User: The target is a DUF2442 domain-containing protein from Bacteroidota.

Target sequence: MNTLERTLSIINVSFKDNSTMILDLSNKRSVYIPLNEFPVIAALTSEERGDFEIIDDEYLSFLEIDEIYSLKELIG

Starting nanobody, numbered sequentially along the chain: QVQLQESGGGLVQPGGSLRLSCAASGFTSSIRYERWYRQAPGEEREFVAFIFASGGGTNYADSVKGRFTISRDNGKNTLYLQMNSLKPEDTAVYFCVATTTARVESWGQGTQVTVSS

In silico complex, binder last:
């Protein structure tokens, strides 16, 4: 099938036009998420958004903020 | 450098409770967040729970939500995992992990939890 085994993973995160967060997933699909759905992330500068960490292939964290976002929360 | 020491594991019957502790020493002010992982024999390590050292937030694996609670006592530099309603599937070695602001990880030695009648 199309996963790393049986669970979707976050492979990469990128940003477009300061308005969209792009998640590349282990099933080779990408999800485009409007940043206005995540105001704390939207408030980061481009440099701050670039300083992220993917934890356990499933969670997204940014160094500048003390919040953690699960893949489920990000894609709904 | 951060050093971690787990304790509190043991044998418990299904439906029972245990509280794991993870005492941190060394440069503990550098810790940004901490996690609990578990590993059953022959399986890959599994994320269990996450907490920011600042108290900013927590997160849990779906398999433990509502049953496990991660917390910290900042005065003692100690991480806890309260495990309630334990199931045989929770049997594993549990590890605490601290990650610094420089993304340096330190792992404890692990403590065995066995849920069996």
């Amino acid at each position: 099938m199309n996963t790393l085994e049986r669970t979707l993973s976050i492979i990469n995160v990128s940003f477009k036009d300061n308005s969209t967060m792009i998640l590349d997933l282990s099933n080779k699909r990408s999800v485009y998420i409007p940043l206005n759905e995540f105001p704390v992330i939207a408030a980061l500068t481009s440099e701050e958004r670039g300083d992220f960490e993917i934890i356990d292939d499933e969670y997204l964290s940014f160094l500048e903020i003390d919040e953690i976002y699960s893949l489920k929360e990000l894609i709904g | 450098q951060v050093q971690l020491q787990e304790s509190g594991g043991g044998l418990v019957q299904p439906g029972g409770s245990l509280r794991l502790s993870c005492a941190a020493s060394g440069f503990t002010s550098s810790i940004r967040y901490e996690r609990w992982y578990r590993q059953a024999p022959g399986e890959e390590r599994e994320f269990v729970a996450f907490i920011f050292a600042s108290g900013g937030g927590t997160n849990y694996a779906d398999s433990v939500k509502g049953r496990f609670t991660i917390s910290r006592d900042n005065g003692k530099n100690t991480l806890y995992l309260q495990m309630n309603s334990l199931k045989p599937e929770d049997t594993a070695v549990y590890f605490c992990v601290a990650t610094t602001t420089a993304r340096v990880e330190s792992w404890g030695q692990g403590t065995q939890v066995t849920v069996s009648s």

All structures and binding outcomes here are predicted from modeled complexes, not measured.

Evaluate how Thr99→Ser/Thr101→Tyr affects the starting binder.

Model: It is predicted to outperform the start, so this variant becomes the reference. In the binder's CDR3, position 99 makes no lasting contact and position 101 only grazes target Leu63, before and after. Elsewhere, binder Arg32 gains a salt bridge to target Glu53 and loses a hydrogen bond to the Ile65 backbone. The benefit may be indirect, and neither swap can be credited alone.

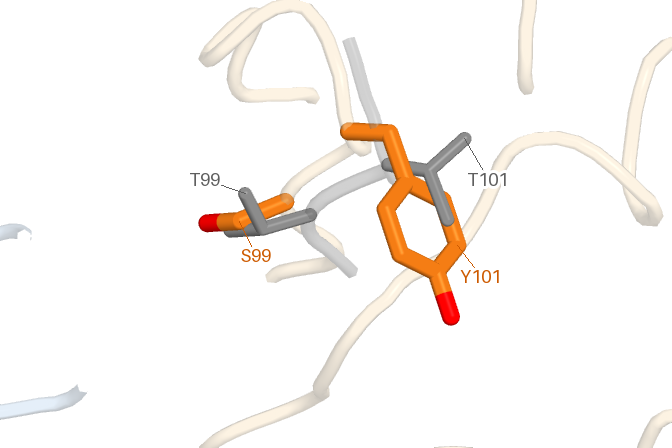
Thr99→Ser/Thr101→Tyr, with old side chains gray and new ones orange; target residues, blue in close-ups, are too distant to appear here. In every panel, a dashed line is a polar contact in that particular model; the text goes by what most predictions agree on, which may be fewer bonds.

User: Give a verdict on Arg32→Ser/Tyr33→Lys: tighter, looser, or same binding?

Model: Much looser, by prediction. In CDR1, Arg32 pairs with target Glu53, hydrogen-bonds to Ser61 and the Phe62 backbone, and rests on Leu63. Binder Tyr33 hydrogen-bonds to Glu53 and lies against it and Ile55. The variant has no reliable pose, perhaps because serine lacks arginine's reach and charge while lysine lacks tyrosine's flat ring.

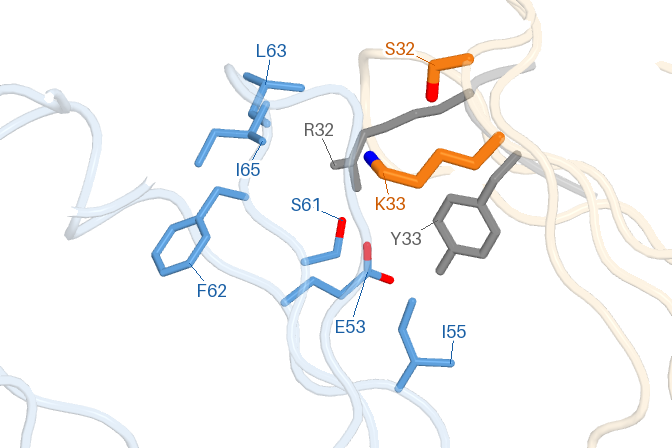
Arg32→Ser/Tyr33→Lys beside target Glu53, Ile55, Ser61, Phe62 and Leu63.

User: Any binding penalty from Arg35→Tyr?

Model: Yes, a large predicted penalty. This CDR1 arginine forms a salt bridge with target Asp56, which neutral tyrosine cannot reproduce. The variant's placement is uncertain, but the lone swap suggests that the charge pair matters.

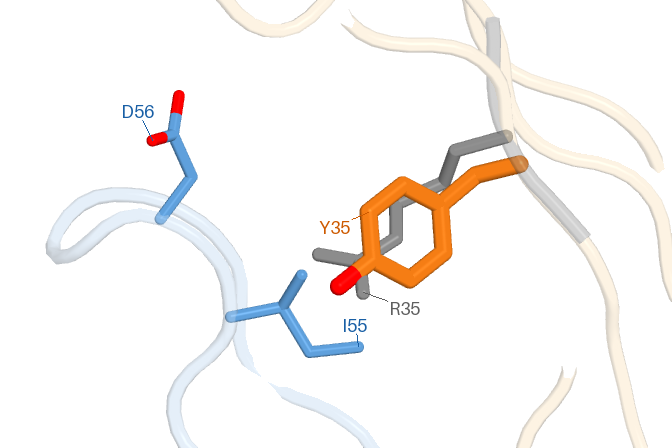
Arg35→Tyr beside target Ile55 and Asp56.

User: Evaluate Arg32→Ser/Phe52→Leu against the reference.

Model: It probably underperforms by a wide margin. Besides removing Arg32, it replaces the CDR2 ring that lies across target Asp66, Glu67 and Ile68. No dependable pose emerges, and either swap could be responsible.

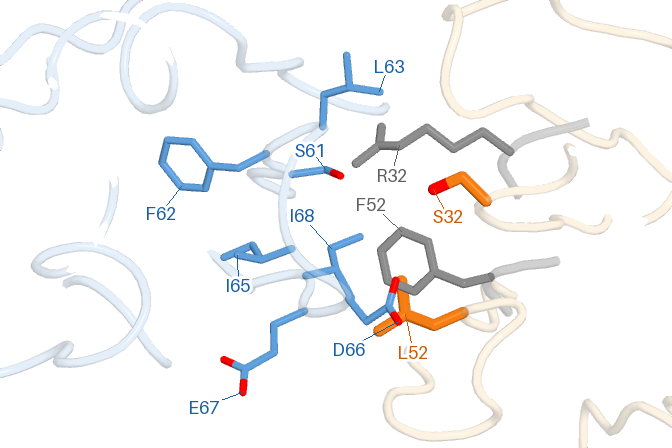
Arg32→Ser/Phe52→Leu beside target Ser61, Leu63, Asp66, Glu67 and Ile68.

User: Is Phe52→Leu/Gly57→Tyr tighter, looser, or the same?

Model: Looser, the predictions say, with no trustworthy pose. Leucine may cover the target's Asp66–Ile68 loop less well than a ring. Binder Gly57, also in CDR2, only brushes target Asp66, and tyrosine adds bulk there. The two effects cannot be separated.

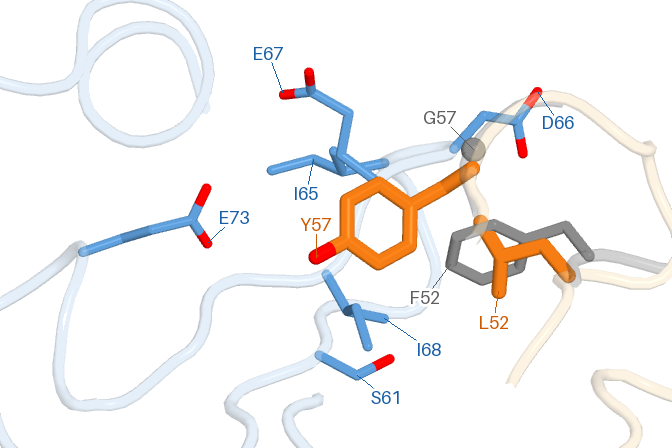
Phe52→Leu/Gly57→Tyr beside target Asp66, Glu67 and Ile68.

User: Does Arg103→Met carry a binding penalty?

Model: None is predicted, and no bonus either, so the reference stays. This CDR3 arginine makes a salt bridge to target Asp51, hydrogen-bonds to the backbone of target Phe52, and leans on Glu53. Methionine gives up both polar links, keeps the Glu53 contact and adds Leu63. The extra nonpolar packing may offset the loss.

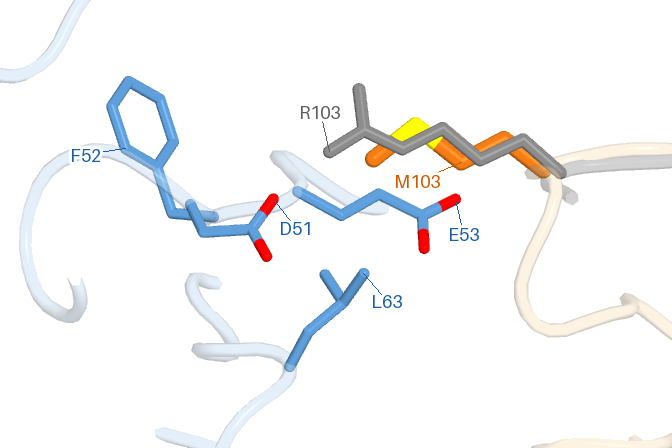
Arg103→Met beside target Asp51, Phe52, Glu53 and Leu63.

User: How does Asn59→Asp compare with the reference?

Model: It probably matches the reference and is not kept. Asparagine at this CDR2 position hydrogen-bonds to target Tyr59 and sits against it. Aspartate retains the bond but not the packing, and binder Arg103 loses its packing against target Glu53. Neither those losses nor the added charge seems to matter much.

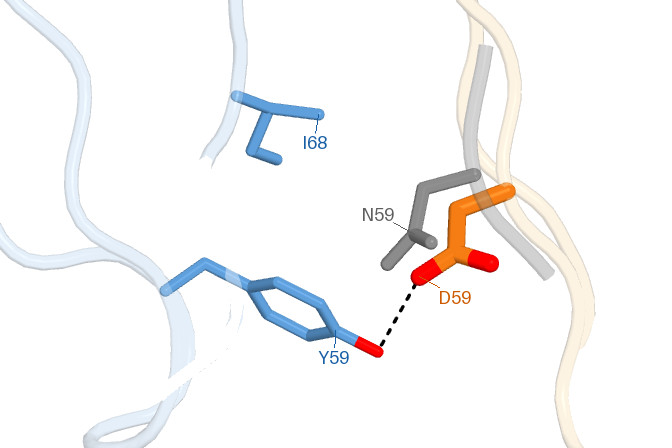
Asn59→Asp beside target Tyr59 and Ile68.

User: Your verdict on Phe50→Glu: tighter, looser, or same?

Model: Far looser in the model, with no credible pose. The binder's Phe50, in CDR2, nestles against target Ile55 and Ile68. Glutamate would likely bury a charge against these hydrophobic side chains, on a face already rich in acids.

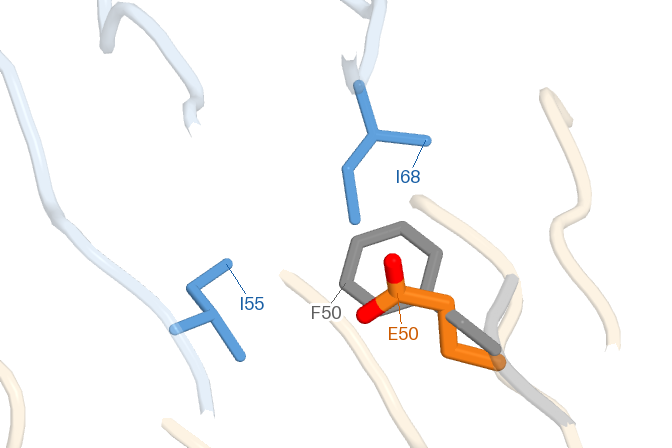
Phe50→Glu, laid onto the earlier design's pose, beside target Ile55 and Ile68.

User: Is there a binding penalty from Phe52→Arg?

Model: Yes, a penalty is expected. A positive charge might seem to suit target Asp66 and Glu67, yet the variant finds no convincing pose. Phenylalanine's packing against them and Ile68 appears more valuable than a possible charge pair.

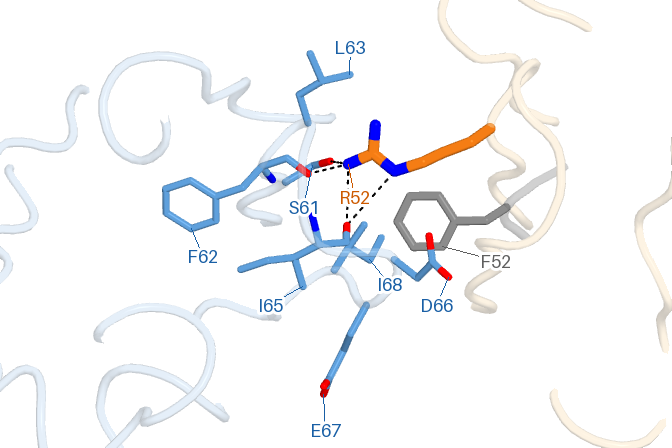
Phe52→Arg beside target Asp66, Glu67 and Ile68.

User: Evaluate how Phe52→Leu/Ser54→Gly affects this binder.

Model: It probably underperforms the reference. Along with the ring, CDR2 loses the Ser54 hydroxyl that hydrogen-bonds to target Asp66. Both swaps plausibly loosen the hold on that loop, but the pose is unresolved and their shares are unknown.

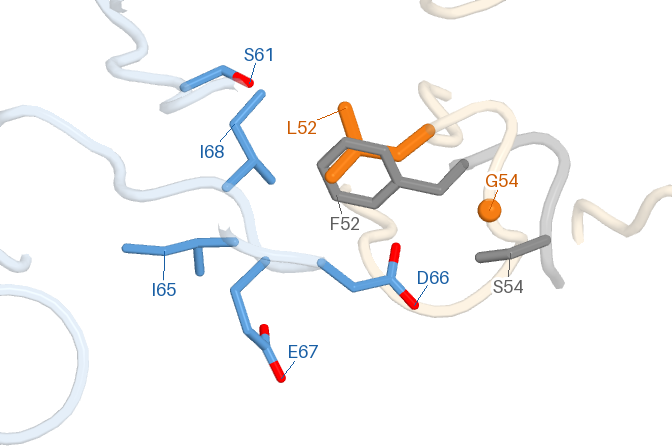
Phe52→Leu/Ser54→Gly beside target Asp66, Glu67 and Ile68.

User: Tighter, looser, or same binding with Arg103→Lys?

Model: Tighter, by prediction, making this the new reference. Lysine keeps arginine's contacts with target Asp51, the Phe52 backbone and Glu53, and also touches Leu63. It seems to combine arginine's polar links with methionine's packing, although binder Arg32 loses its hydrogen bond to the target's Phe62 backbone.

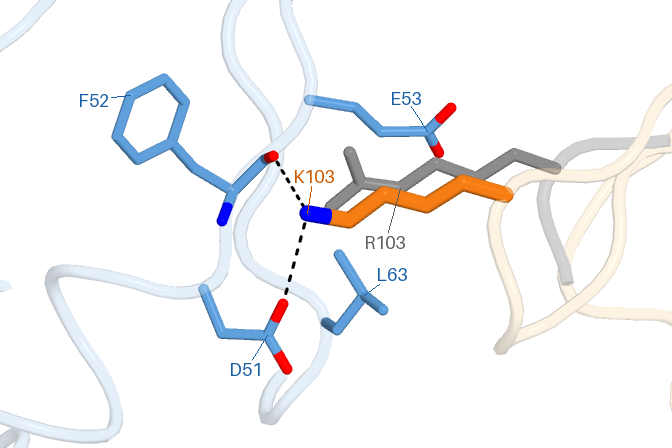
Arg103→Lys beside target Asp51, Phe52, Glu53 and Leu63.

User: Any binding penalty from Arg32→Ile/Phe52→Tyr?

Model: Yes, a heavy one is predicted, and no pose is secure. Isoleucine cannot supply Arg32's salt bridge to target Glu53 or its hydrogen bond to Ser61. Tyrosine preserves the ring facing target Asp66–Ile68, so the lost arginine is the likelier cause, though the added hydroxyl could contribute.

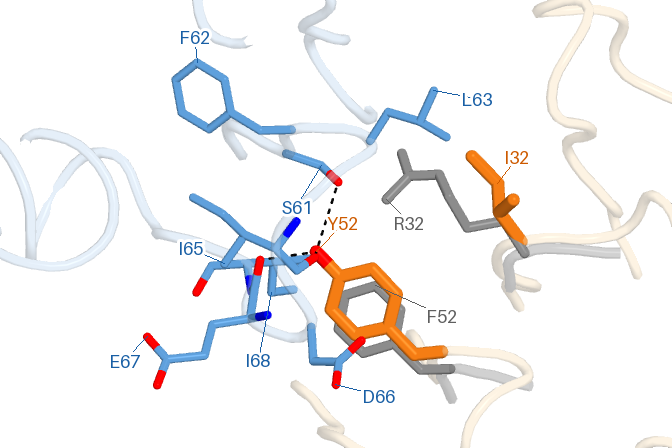
Arg32→Ile/Phe52→Tyr beside target Ser61, Leu63, Asp66, Glu67 and Ile68.

User: Assess Arg32→Ser/Arg35→His against the reference.

Model: It probably falls far short. Binder Arg35 rests on target Ile55 and pairs with Asp56, whereas histidine is shorter and mostly neutral. With Arg32's link to Glu53 also removed, CDR1 presumably loses both salt bridges, and the binder cannot be placed reliably.

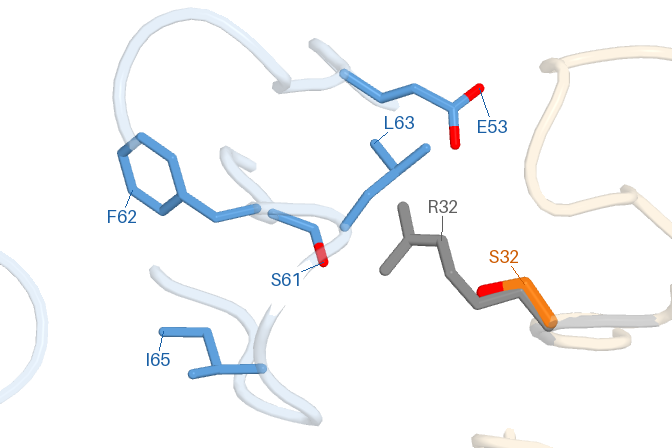
Arg32→Ser, laid onto the earlier design's pose, beside target Glu53, Ser61 and Leu63.

User: Give a verdict on Phe52→Asp: tighter, looser, or same?

Model: Much looser is the prediction, without a dependable pose. Aspartate removes the ring that covers target Ile68 and brings negative charge toward Asp66 and Glu67. Repulsion could explain why this drop is larger than with arginine.

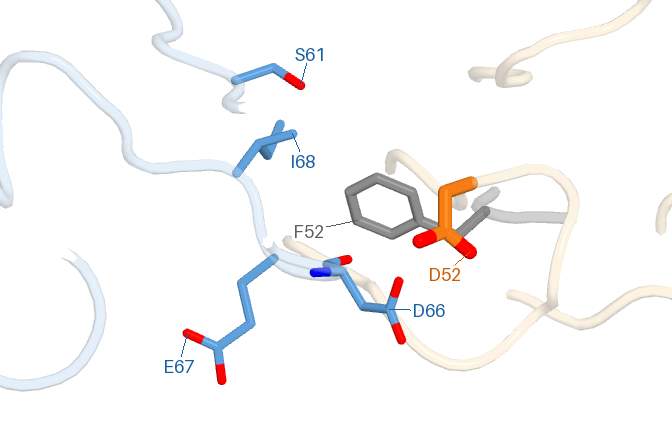
Phe52→Asp beside target Asp66, Glu67 and Ile68.

User: Does Asn59→Val cost any binding?

Model: No, it brings a predicted bonus and becomes the reference. Valine gives up the hydrogen bond to target Tyr59 but still lies against that residue, and adds contact with Ile68. Since aspartate keeps the bond without improving anything, this spot seems to reward hydrophobic packing more.

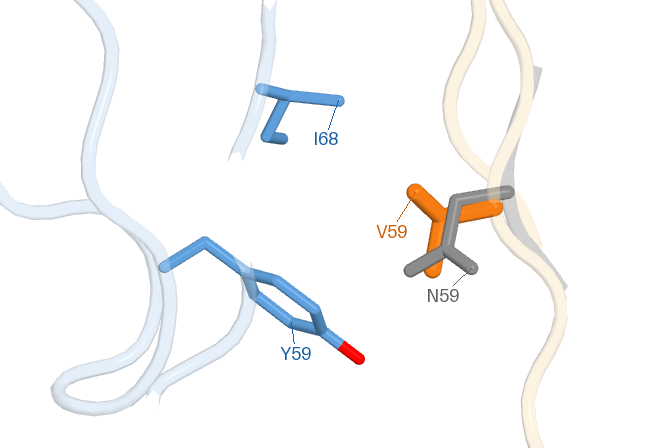
Asn59→Val beside target Tyr59 and Ile68.

User: Evaluate Arg32→Thr/Val59→Ala against the reference.

Model: It probably underperforms by a long way, with no reliable pose. Threonine is uncharged and likely too short to span target Glu53, Ser61 and Leu63, while alanine offers less surface to Tyr59 and Ile68. Either loss may contribute.

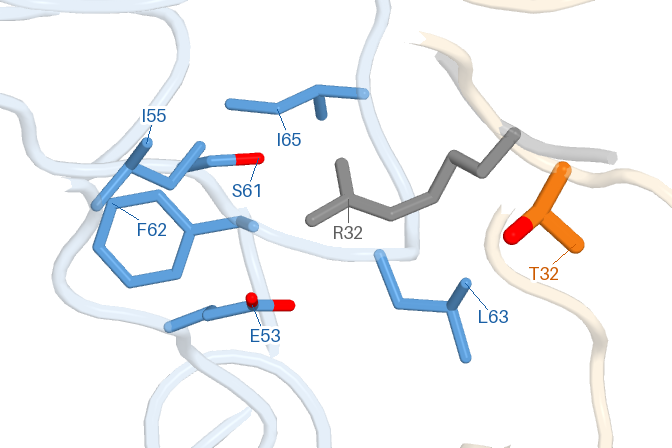
Arg32→Thr/Val59→Ala beside target Glu53, Ser61 and Leu63.

User: Which design comes out best, and what does this target want?

Model: The best carries Asn59→Val/Thr99→Ser/Thr101→Tyr/Arg103→Lys. It is predicted to bind far better than the start, with moderate confidence in the modeled interface.

Final sequence: QVQLQESGGGLVQPGGSLRLSCAASGFTSSIRYERWYRQAPGEEREFVAFIFASGGGTVYADSVKGRFTISRDNGKNTLYLQMNSLKPEDTAVYFCVASTYAKVESWGQGTQVTVSS

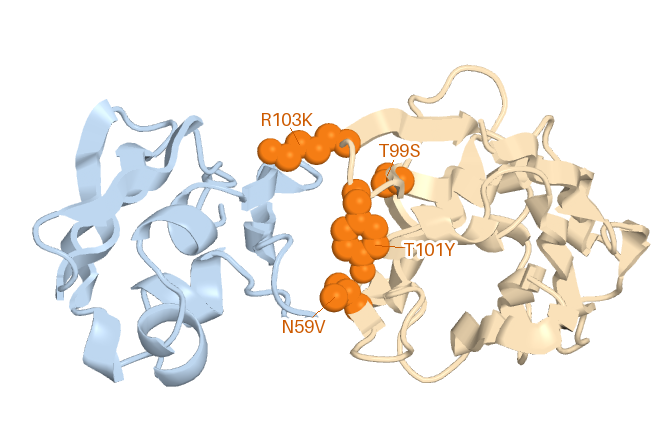
The final complex, with the target pale blue, the binder pale orange and side chains that differ from the start as orange spheres.

The predictions favor positive side chains facing the target's acids: binder Arg32 at Glu53, Arg35 at Asp56 and Lys103 at Asp51, though methionine can match arginine at 103. Every variant lacking Arg32 fares far worse, but each includes a second swap.

They also favor hydrophobic cover around target Ile68, from binder Phe50, Phe52 and Val59, with the valine also meeting target Tyr59. Binder Tyr33, Ser54 and framework Tyr37 add hydrogen bonds to target Glu53, Asp66 and Asp56 respectively, though their individual value is untested. Ser99 and Tyr101 are favored as a pair despite little direct contact.

The predictions argue against replacing either CDR1 arginine or giving up the binder's rings at 50 and 52, especially for acidic side chains.